A nanobody against an AlpA family phage regulatory protein

The site on this AlpA family phage regulatory protein from Dyella monticola mixes two kinds of chemistry. Aliphatic side chains, many of them in loops, lie alongside charged ones on helices. A binder has to cover the nonpolar surface while leaving each charge either a partner or access to water.

Target sequence: MTLPVYVRAADIYTNRKANKIGLLPISRSTWWEWVSAGKAPKPIKLSSRVTAWRTAEVLAFAESQSGVGA

Starting nanobody (VHH): QVQLVESGGGSVQAGGSLRLSCVASGDILSIISKGWFRQAPGKEREGVAALLLALRVAYYADSVKGRFTVSLDNAKNTVYLQMNSLKPEDTALYYCAARNRLRRDFLSPENYAYWGQGTQVTVSA

Modelled complex:
Amino acid sequence: MTLPVYVRAADIYTNRKANKIGLLPISRSTWWEWVSAGKAPKPIKLSSRVTAWRTAEVLAFAESQSGVGA
Amino acid sequence: QVQLVESGGGSVQAGGSLRLSCVASGDILSIISKGWFRQAPGKEREGVAALLLALRVAYYADSVKGRFTVSLDNAKNTVYLQMNSLKPEDTALYYCAARNRLRRDFLSPENYAYWGQGTQVTVSA
Repeated sequence: MTLPVYVRAADIYTNRKANKIGLLPISRSTWWEWVSAGKAPKPIKLSSRVTAWRTAEVLAFAESQSGVGA
Repeated sequence: QVQLVESGGGSVQAGGSLRLSCVASGDILSIISKGWFRQAPGKEREGVAALLLALRVAYYADSVKGRFTVSLDNAKNTVYLQMNSLKPEDTALYYCAARNRLRRDFLSPENYAYWGQGTQVTVSA
């Protein structure tokens, strides 16, 4: 498997109701909260209906959050 | 809290195959990646293979690329290590490990928080 260039929000947050592990152990509402506050990587509109993030930026962001956890 | 139990170890002749299994229990939805590590007598524990669960991306040590494959069965909370074309140098105690934080290095043992007790793999000439 190769790393995709883009990921969608559903790949990023963890959905406990759906038993789906994301890139981060956070909820959907937390992810969108971070996006709206400017703390998460900027989204990219691939189309009017498709919002995505560059995978590399999400991974770098995830690593920076590991250093903040306490 | 996460518990990991390895199985599938054993003795084989060089060129043979084994499949290791690692079953996870506990707070498994908090786990971001799982890995396989090994330690031979007199050597330090080293990373063999790892899996980034959300994207199913695998990472391999150079010494095992093309011979070992990591895979996931979500329904059973099980990660597998298929080991083909085994060599005497692959003889080691194999550990399953998991972490709930993402770091850039997937094959460094110091980045993993949860460990199984290990399963022995012995490859004779």

Residues are numbered sequentially along each chain, without an antibody numbering scheme. All structures and effects on binding described here come from computer modelling, and none is measured. Each trial mutates the baseline, the best design up to that point, and is compared with it.

Trial 1. L55W replaces a CDR2 leucine that rests against the target's Pro4, Val7 and Leu23. Predicted affinity falls steeply, and the baseline keeps leucine. The model cannot place the mutant on the target with confidence, so there are no new contacts to interpret. The indole ring is probably too bulky for this space.

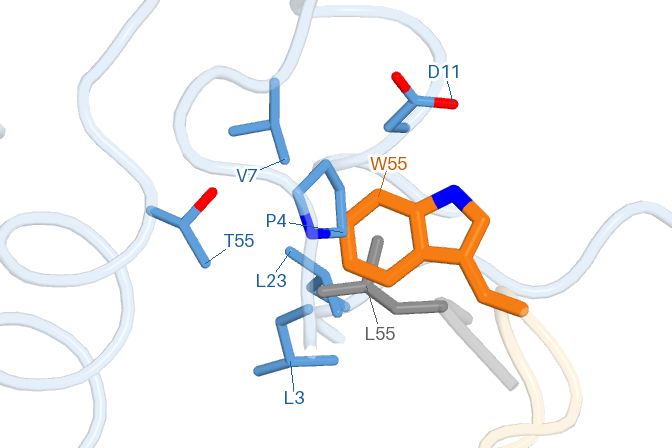
L55W near target Pro4, Val7 and Leu23, with the old side chain in gray, the new one in orange and target residues in blue. The close-ups each come from a single predicted structure, whose polar contacts are dashed; the text counts only contacts that most of the models share.

Trial 2. L53I moves the branch point of a CDR2 side chain that touches the target's Ile21. The mutant comes out ahead in the prediction and becomes the baseline. Ile53 still meets Ile21, while binder Ile32 leaves target Pro25 and binder Arg104 loses its nonpolar contact with target Glu63. These changes do not explain the gain, although branching nearer the backbone may give a better fit against Ile21.

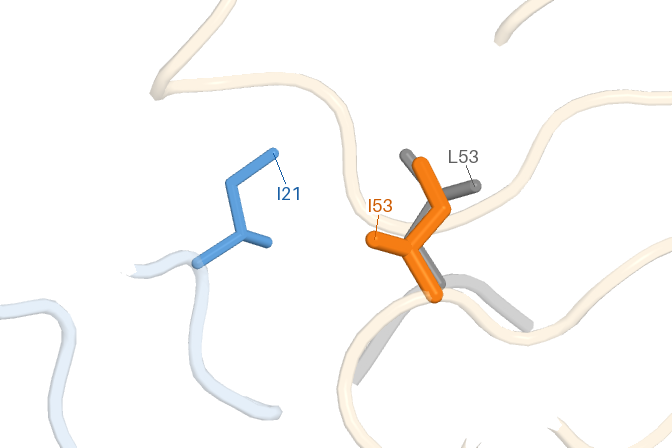
L53I beside target Ile21.

Trial 3. R104P alters CDR3, where the arginine lies against the target's Ala60 and forms a salt bridge with Glu63. Predicted affinity decreases, so arginine stays. Pro104 touches Glu63 but has no charge to pair with it and does not reach Ala60. The missing salt bridge is a likely cause, and proline's constraint on the backbone may add to the cost.

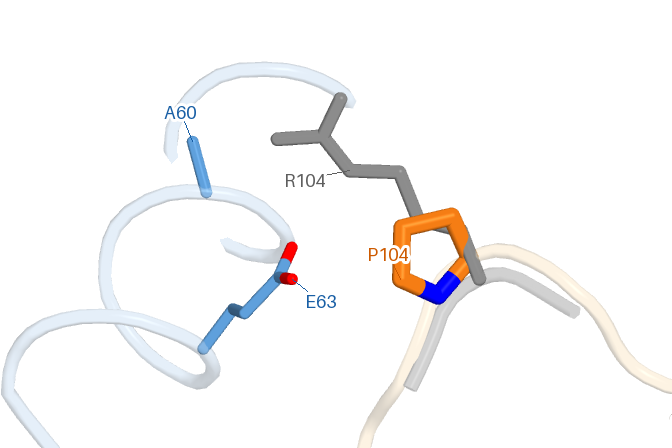
R104P with target Ala60 and Glu63.

Trial 4. I28V shortens a CDR1 residue that only grazes the target's Ile21. The prediction is essentially unchanged, and the mutation is not kept. Val28 makes the same marginal contact, and binder Ile32 regains target Pro25. The deleted carbon seems to contribute little at this edge of the interface.

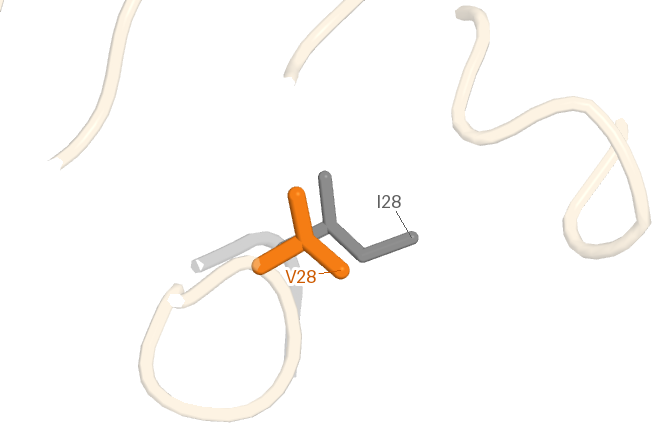
I28V, with no target residue near enough to be shown.

Trial 5. L52S puts a small polar residue in place of a CDR2 leucine that presses against the target's Leu23. The design comes out far behind in the prediction and is set aside. Ser52 hardly reaches Leu23, and binder Leu55 loses target Val7 and Asp11. In CDR3, Leu102 gains target Leu24 and Arg104 gains a backbone hydrogen bond with target Glu63, but these do not compensate. Leu52 probably both covers Leu23 and helps hold CDR2 in position.

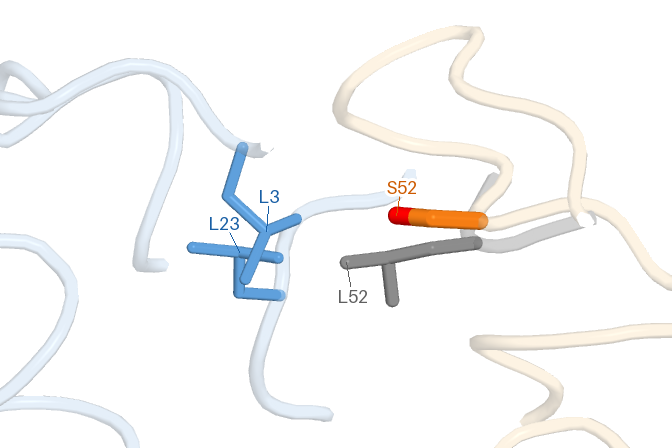
L52S with target Leu3 and Leu23.

Trial 6. L55T changes the CDR2 leucine that, in the current baseline, contacts the target's Pro4, Val7, Asp11 and Leu23. There is a large drop in predicted affinity, and leucine remains. As with tryptophan, the modelled binding arrangement is unreliable. Threonine is shorter than leucine and carries a hydroxyl, so it plausibly leaves this mostly nonpolar patch poorly covered.

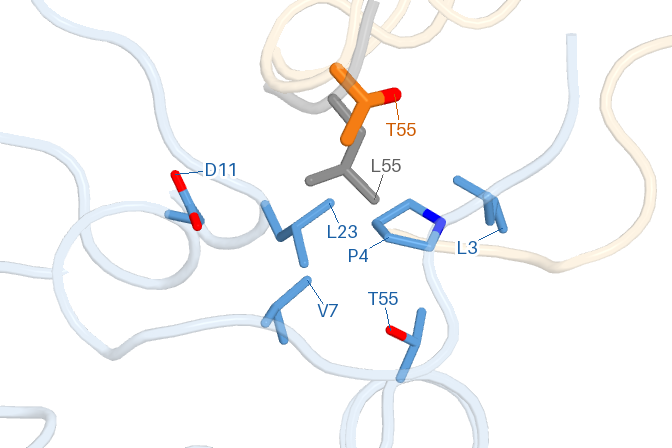
L55T among target Pro4, Val7, Asp11 and Leu23.

Trial 7. L29M exchanges a CDR1 leucine lying along the target's Arg16, Asn19 and Ile21 for an unbranched side chain. Predicted affinity holds about level, leaving the baseline as it is. Met29 keeps those neighbours and adds Lys20. This largely polar loop surface may offer little reward for further nonpolar contact.

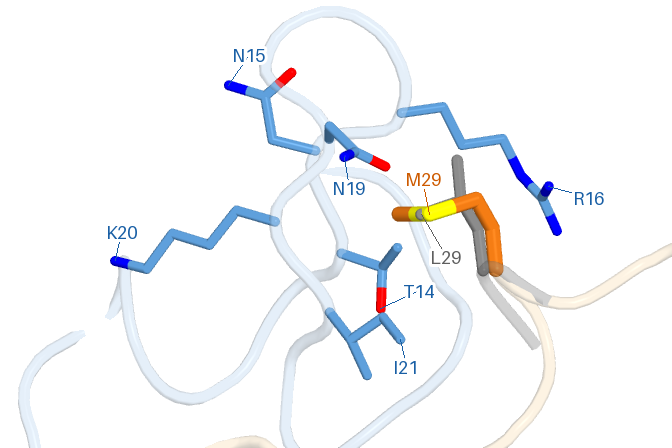
L29M alongside target Arg16, Asn19, Lys20 and Ile21.

Trial 8. R101K replaces a CDR3 arginine that touches the target's Ser66 and hydrogen-bonds to its backbone. Neither design pulls ahead in the prediction, and arginine is retained. Lys101 keeps the contact with Ser66 without the hydrogen bond. That bond therefore appears to be worth little, perhaps because water can satisfy the same groups.

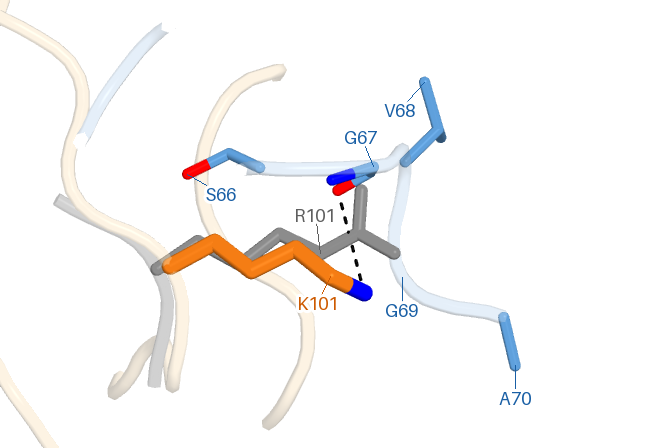
R101K near target Ser66, Gly67 and Val68.

Trial 9. L55K introduces a positive charge where the CDR2 leucine meets the target's Pro4, Val7, Asp11 and Leu23. Predicted affinity falls, and the mutation is dropped. Lys55 forms a salt bridge with Asp11 and touches Leu3 and Pro4, but gives up Val7 and Leu23. Elsewhere, binder Ile32, Leu52 and Val57 pick up target Pro25, Leu3 and Thr2, respectively. The ion pair apparently cannot repay the lost hydrophobic contact, although it may explain why lysine fares less badly than tryptophan or threonine.

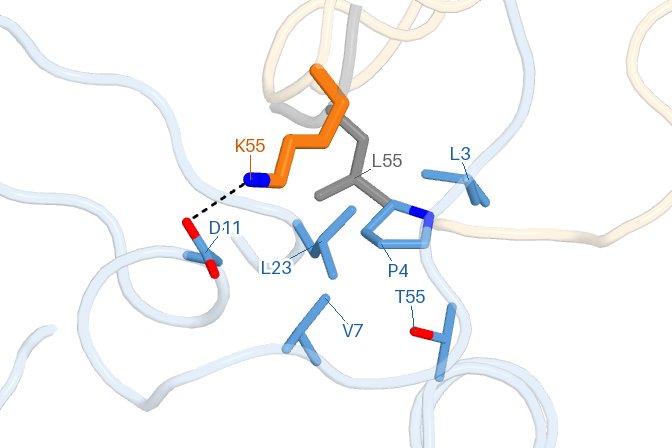
L55K with target Leu3, Pro4, Val7, Asp11 and Leu23.

Trial 10. L102M changes a CDR3 leucine in contact with the target's Leu23, Leu59 and Ala62. Predicted affinity rises, and Met102 joins Ile53 in the baseline. The methionine keeps Leu59 and Ala62 and trades Leu23 for Glu63, while binder Ile32 loses target Leu24. A longer, more flexible chain probably follows the surface of this helix more closely.

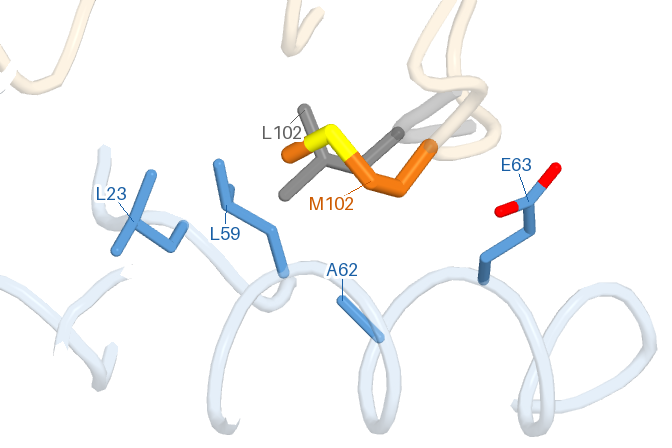
L102M with target Leu23, Leu59, Ala62 and Glu63.

Trial 11. I32V trims a CDR1 residue that now only brushes the target's Leu23. The effect on predicted affinity is negligible, so isoleucine stays. Val32 lies at the fringe of Gly22 and Leu23, and binder Leu29 recovers a contact with target Ile21. With so little contact to begin with, a smaller side chain seems to have little to lose.

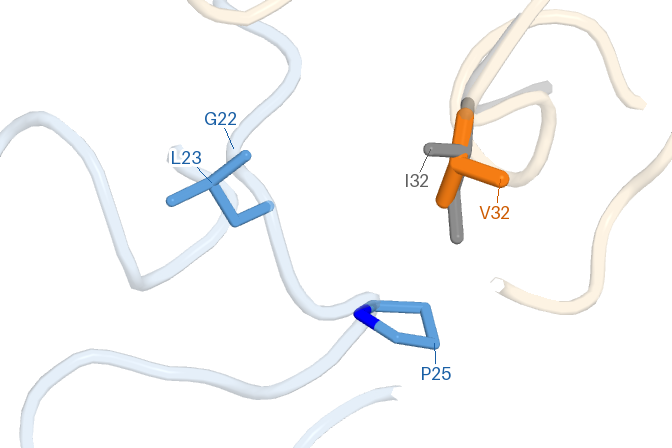
I32V near target Gly22, Leu23 and Pro25.

Trial 12. R99M removes a charge from CDR3 at a position that makes no persistent contact with the target. The mutant comes out ahead in the prediction and is adopted as the baseline. Met99 also stays clear of the target, but binder Val57 now reaches target Thr2, and binder Arg104 reaches target Leu59. The benefit is presumably indirect, perhaps through the conformation of CDR3, though the contacts do not establish a mechanism.

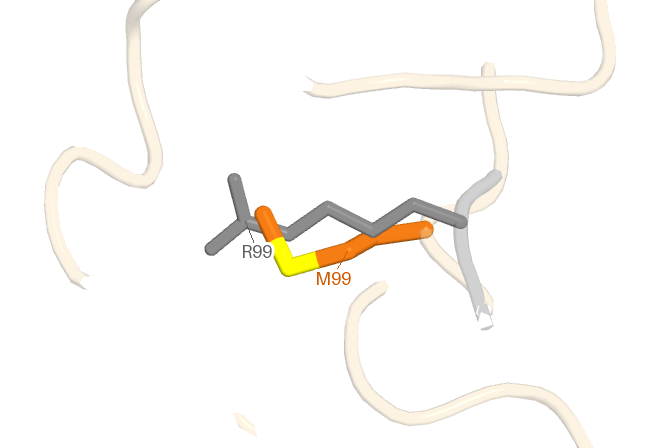
R99M, with no target residue close enough to be drawn.

Trial 13. L55I substitutes an isomer for the CDR2 leucine set among the target's Pro4, Val7, Asp11 and Leu23. Predicted affinity stays about the same, and the baseline keeps leucine. Ile55 holds Pro4, Asp11 and Leu23 but not Val7, and binder Val57 slips off target Thr2. Taken with the tryptophan, threonine and lysine results, this suggests that size and aliphatic character matter more here than exact branching.

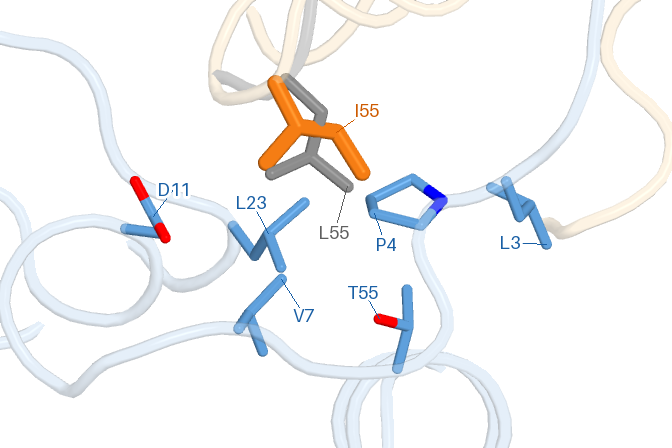
L55I among target Pro4, Val7, Asp11 and Leu23.

Trial 14. L29W places a large aromatic ring in CDR1, where leucine touches the target's Arg16 and Asn19. The designs finish roughly level in the prediction, and tryptophan is not carried forward. Trp29 keeps both contacts and extends to Ile21. As with methionine, the added contact brings no clear benefit, which suggests an open position with room for varied shapes.

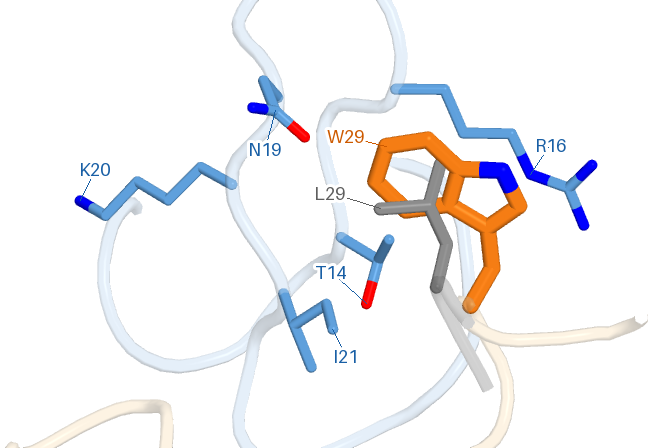
L29W alongside target Arg16, Asn19 and Ile21.

Trial 15. D27N neutralizes a CDR1 aspartate that formed a salt bridge with the target's Arg16 in the starting design but now only skims it. Predicted affinity shows no real change, and aspartate is kept. Asn27 has no lasting target contact, and binder Arg101 loses its hydrogen bond to the backbone of target Ser66. The negative charge seems to contribute little in this baseline.

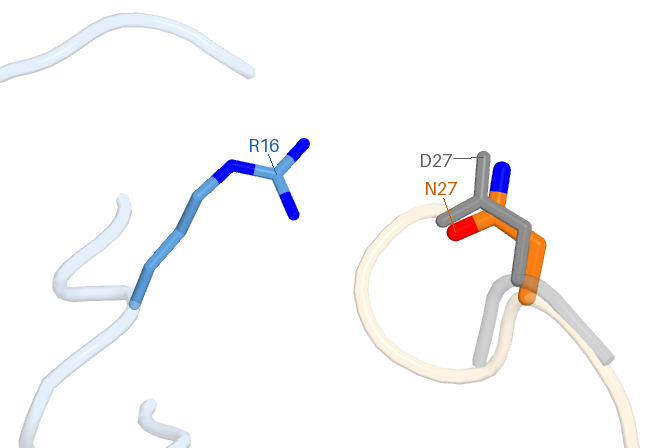
D27N near target Arg16.

Trial 16. I32F enlarges the CDR1 residue at the margin of the target's Leu23. The prediction hardly moves, so the baseline stands. Phe32 spreads across Ile21, Leu23, Leu24 and Pro25, and binder Met102 also gains target Leu23. The contacts do not explain why this broader coverage earns nothing, but valine, isoleucine and phenylalanine all serve about equally.

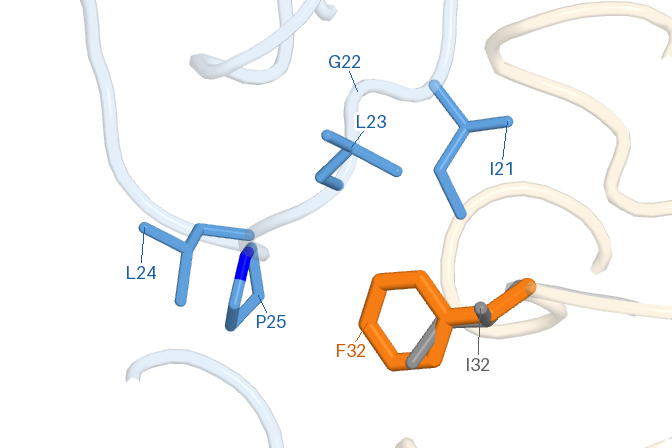
I32F with target Ile21, Leu23, Leu24 and Pro25.

Trial 17. D27E lengthens the acidic CDR1 side chain that lies just within reach of the target's Arg16. Predicted affinity is again much the same, and the mutation is not retained. Despite its extra methylene, Glu27 forms no stable contact with the target. Together with the asparagine result, this points to a position that mostly faces solvent.

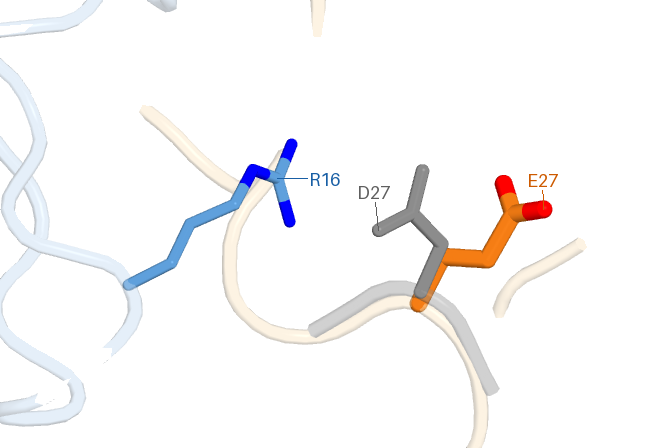
D27E near target Arg16.

Trial 18. M102I replaces the CDR3 methionine that lies against the target's Leu59, Ala62 and Glu63 and makes a backbone hydrogen bond with Ser66. Predicted affinity decreases, and methionine stays. Ile102 retains Leu59 and Ala62 but loses both Glu63 and the hydrogen bond. Leucine also failed to reach Glu63, so the length and flexibility of methionine probably account for its advantage over both branched residues.

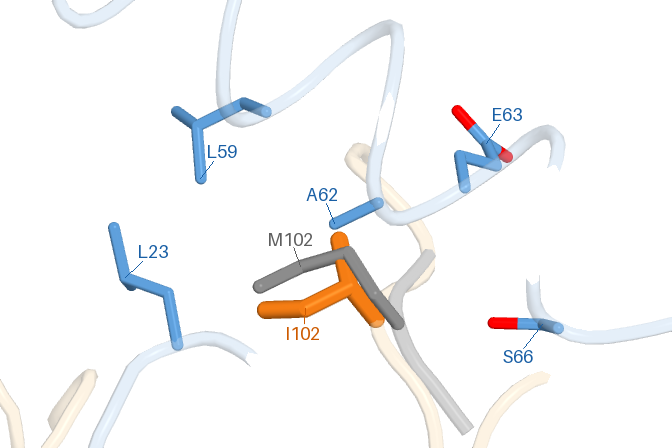
M102I with target Leu59, Ala62, Glu63 and Ser66.

The best design overall carries L53I, R99M and L102M. It comes out far ahead of the starting nanobody in the prediction, and its interface is modelled with confidence.

Final sequence: QVQLVESGGGSVQAGGSLRLSCVASGDILSIISKGWFRQAPGKEREGVAALLIALRVAYYADSVKGRFTVSLDNAKNTVYLQMNSLKPEDTALYYCAAMNRMRRDFLSPENYAYWGQGTQVTVSA

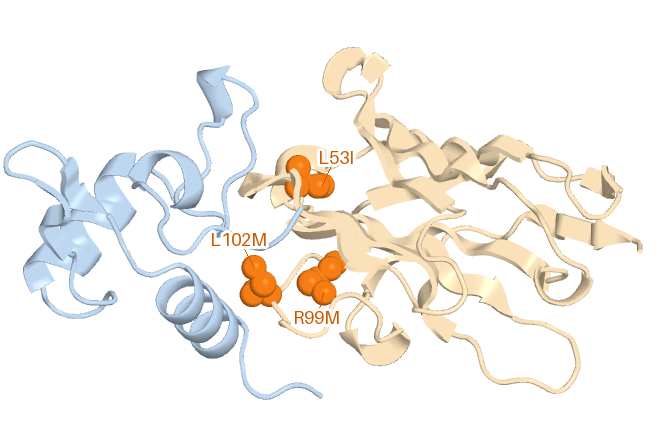
The whole final complex, with the target in pale blue, the binder in pale orange and the side chains that differ from the start as orange spheres.

The predictions favor a binder that covers the target's nonpolar patch with medium-sized aliphatic side chains from CDR2. That means leucine at position 52 against Leu23, isoleucine at 53 against Ile21, and leucine or isoleucine at 55 against Pro4 and Leu23. In CDR3, they favor a flexible methionine at 102 along target Leu59, Ala62 and Glu63, and an arginine at 104 to pair with Glu63. Methionine is also preferred to arginine at 99, away from direct contact. The CDR1 positions 27, 28, 29 and 32 tolerate the substitutions tried without a predicted gain, as position 101 does lysine.

The changes to avoid, by these predictions, are a small polar residue at 52 or 55, a bulky ring at 55, isoleucine at 102 and proline at 104. A salt bridge to target Asp11 is also disfavored when it costs the hydrophobic contact at position 55.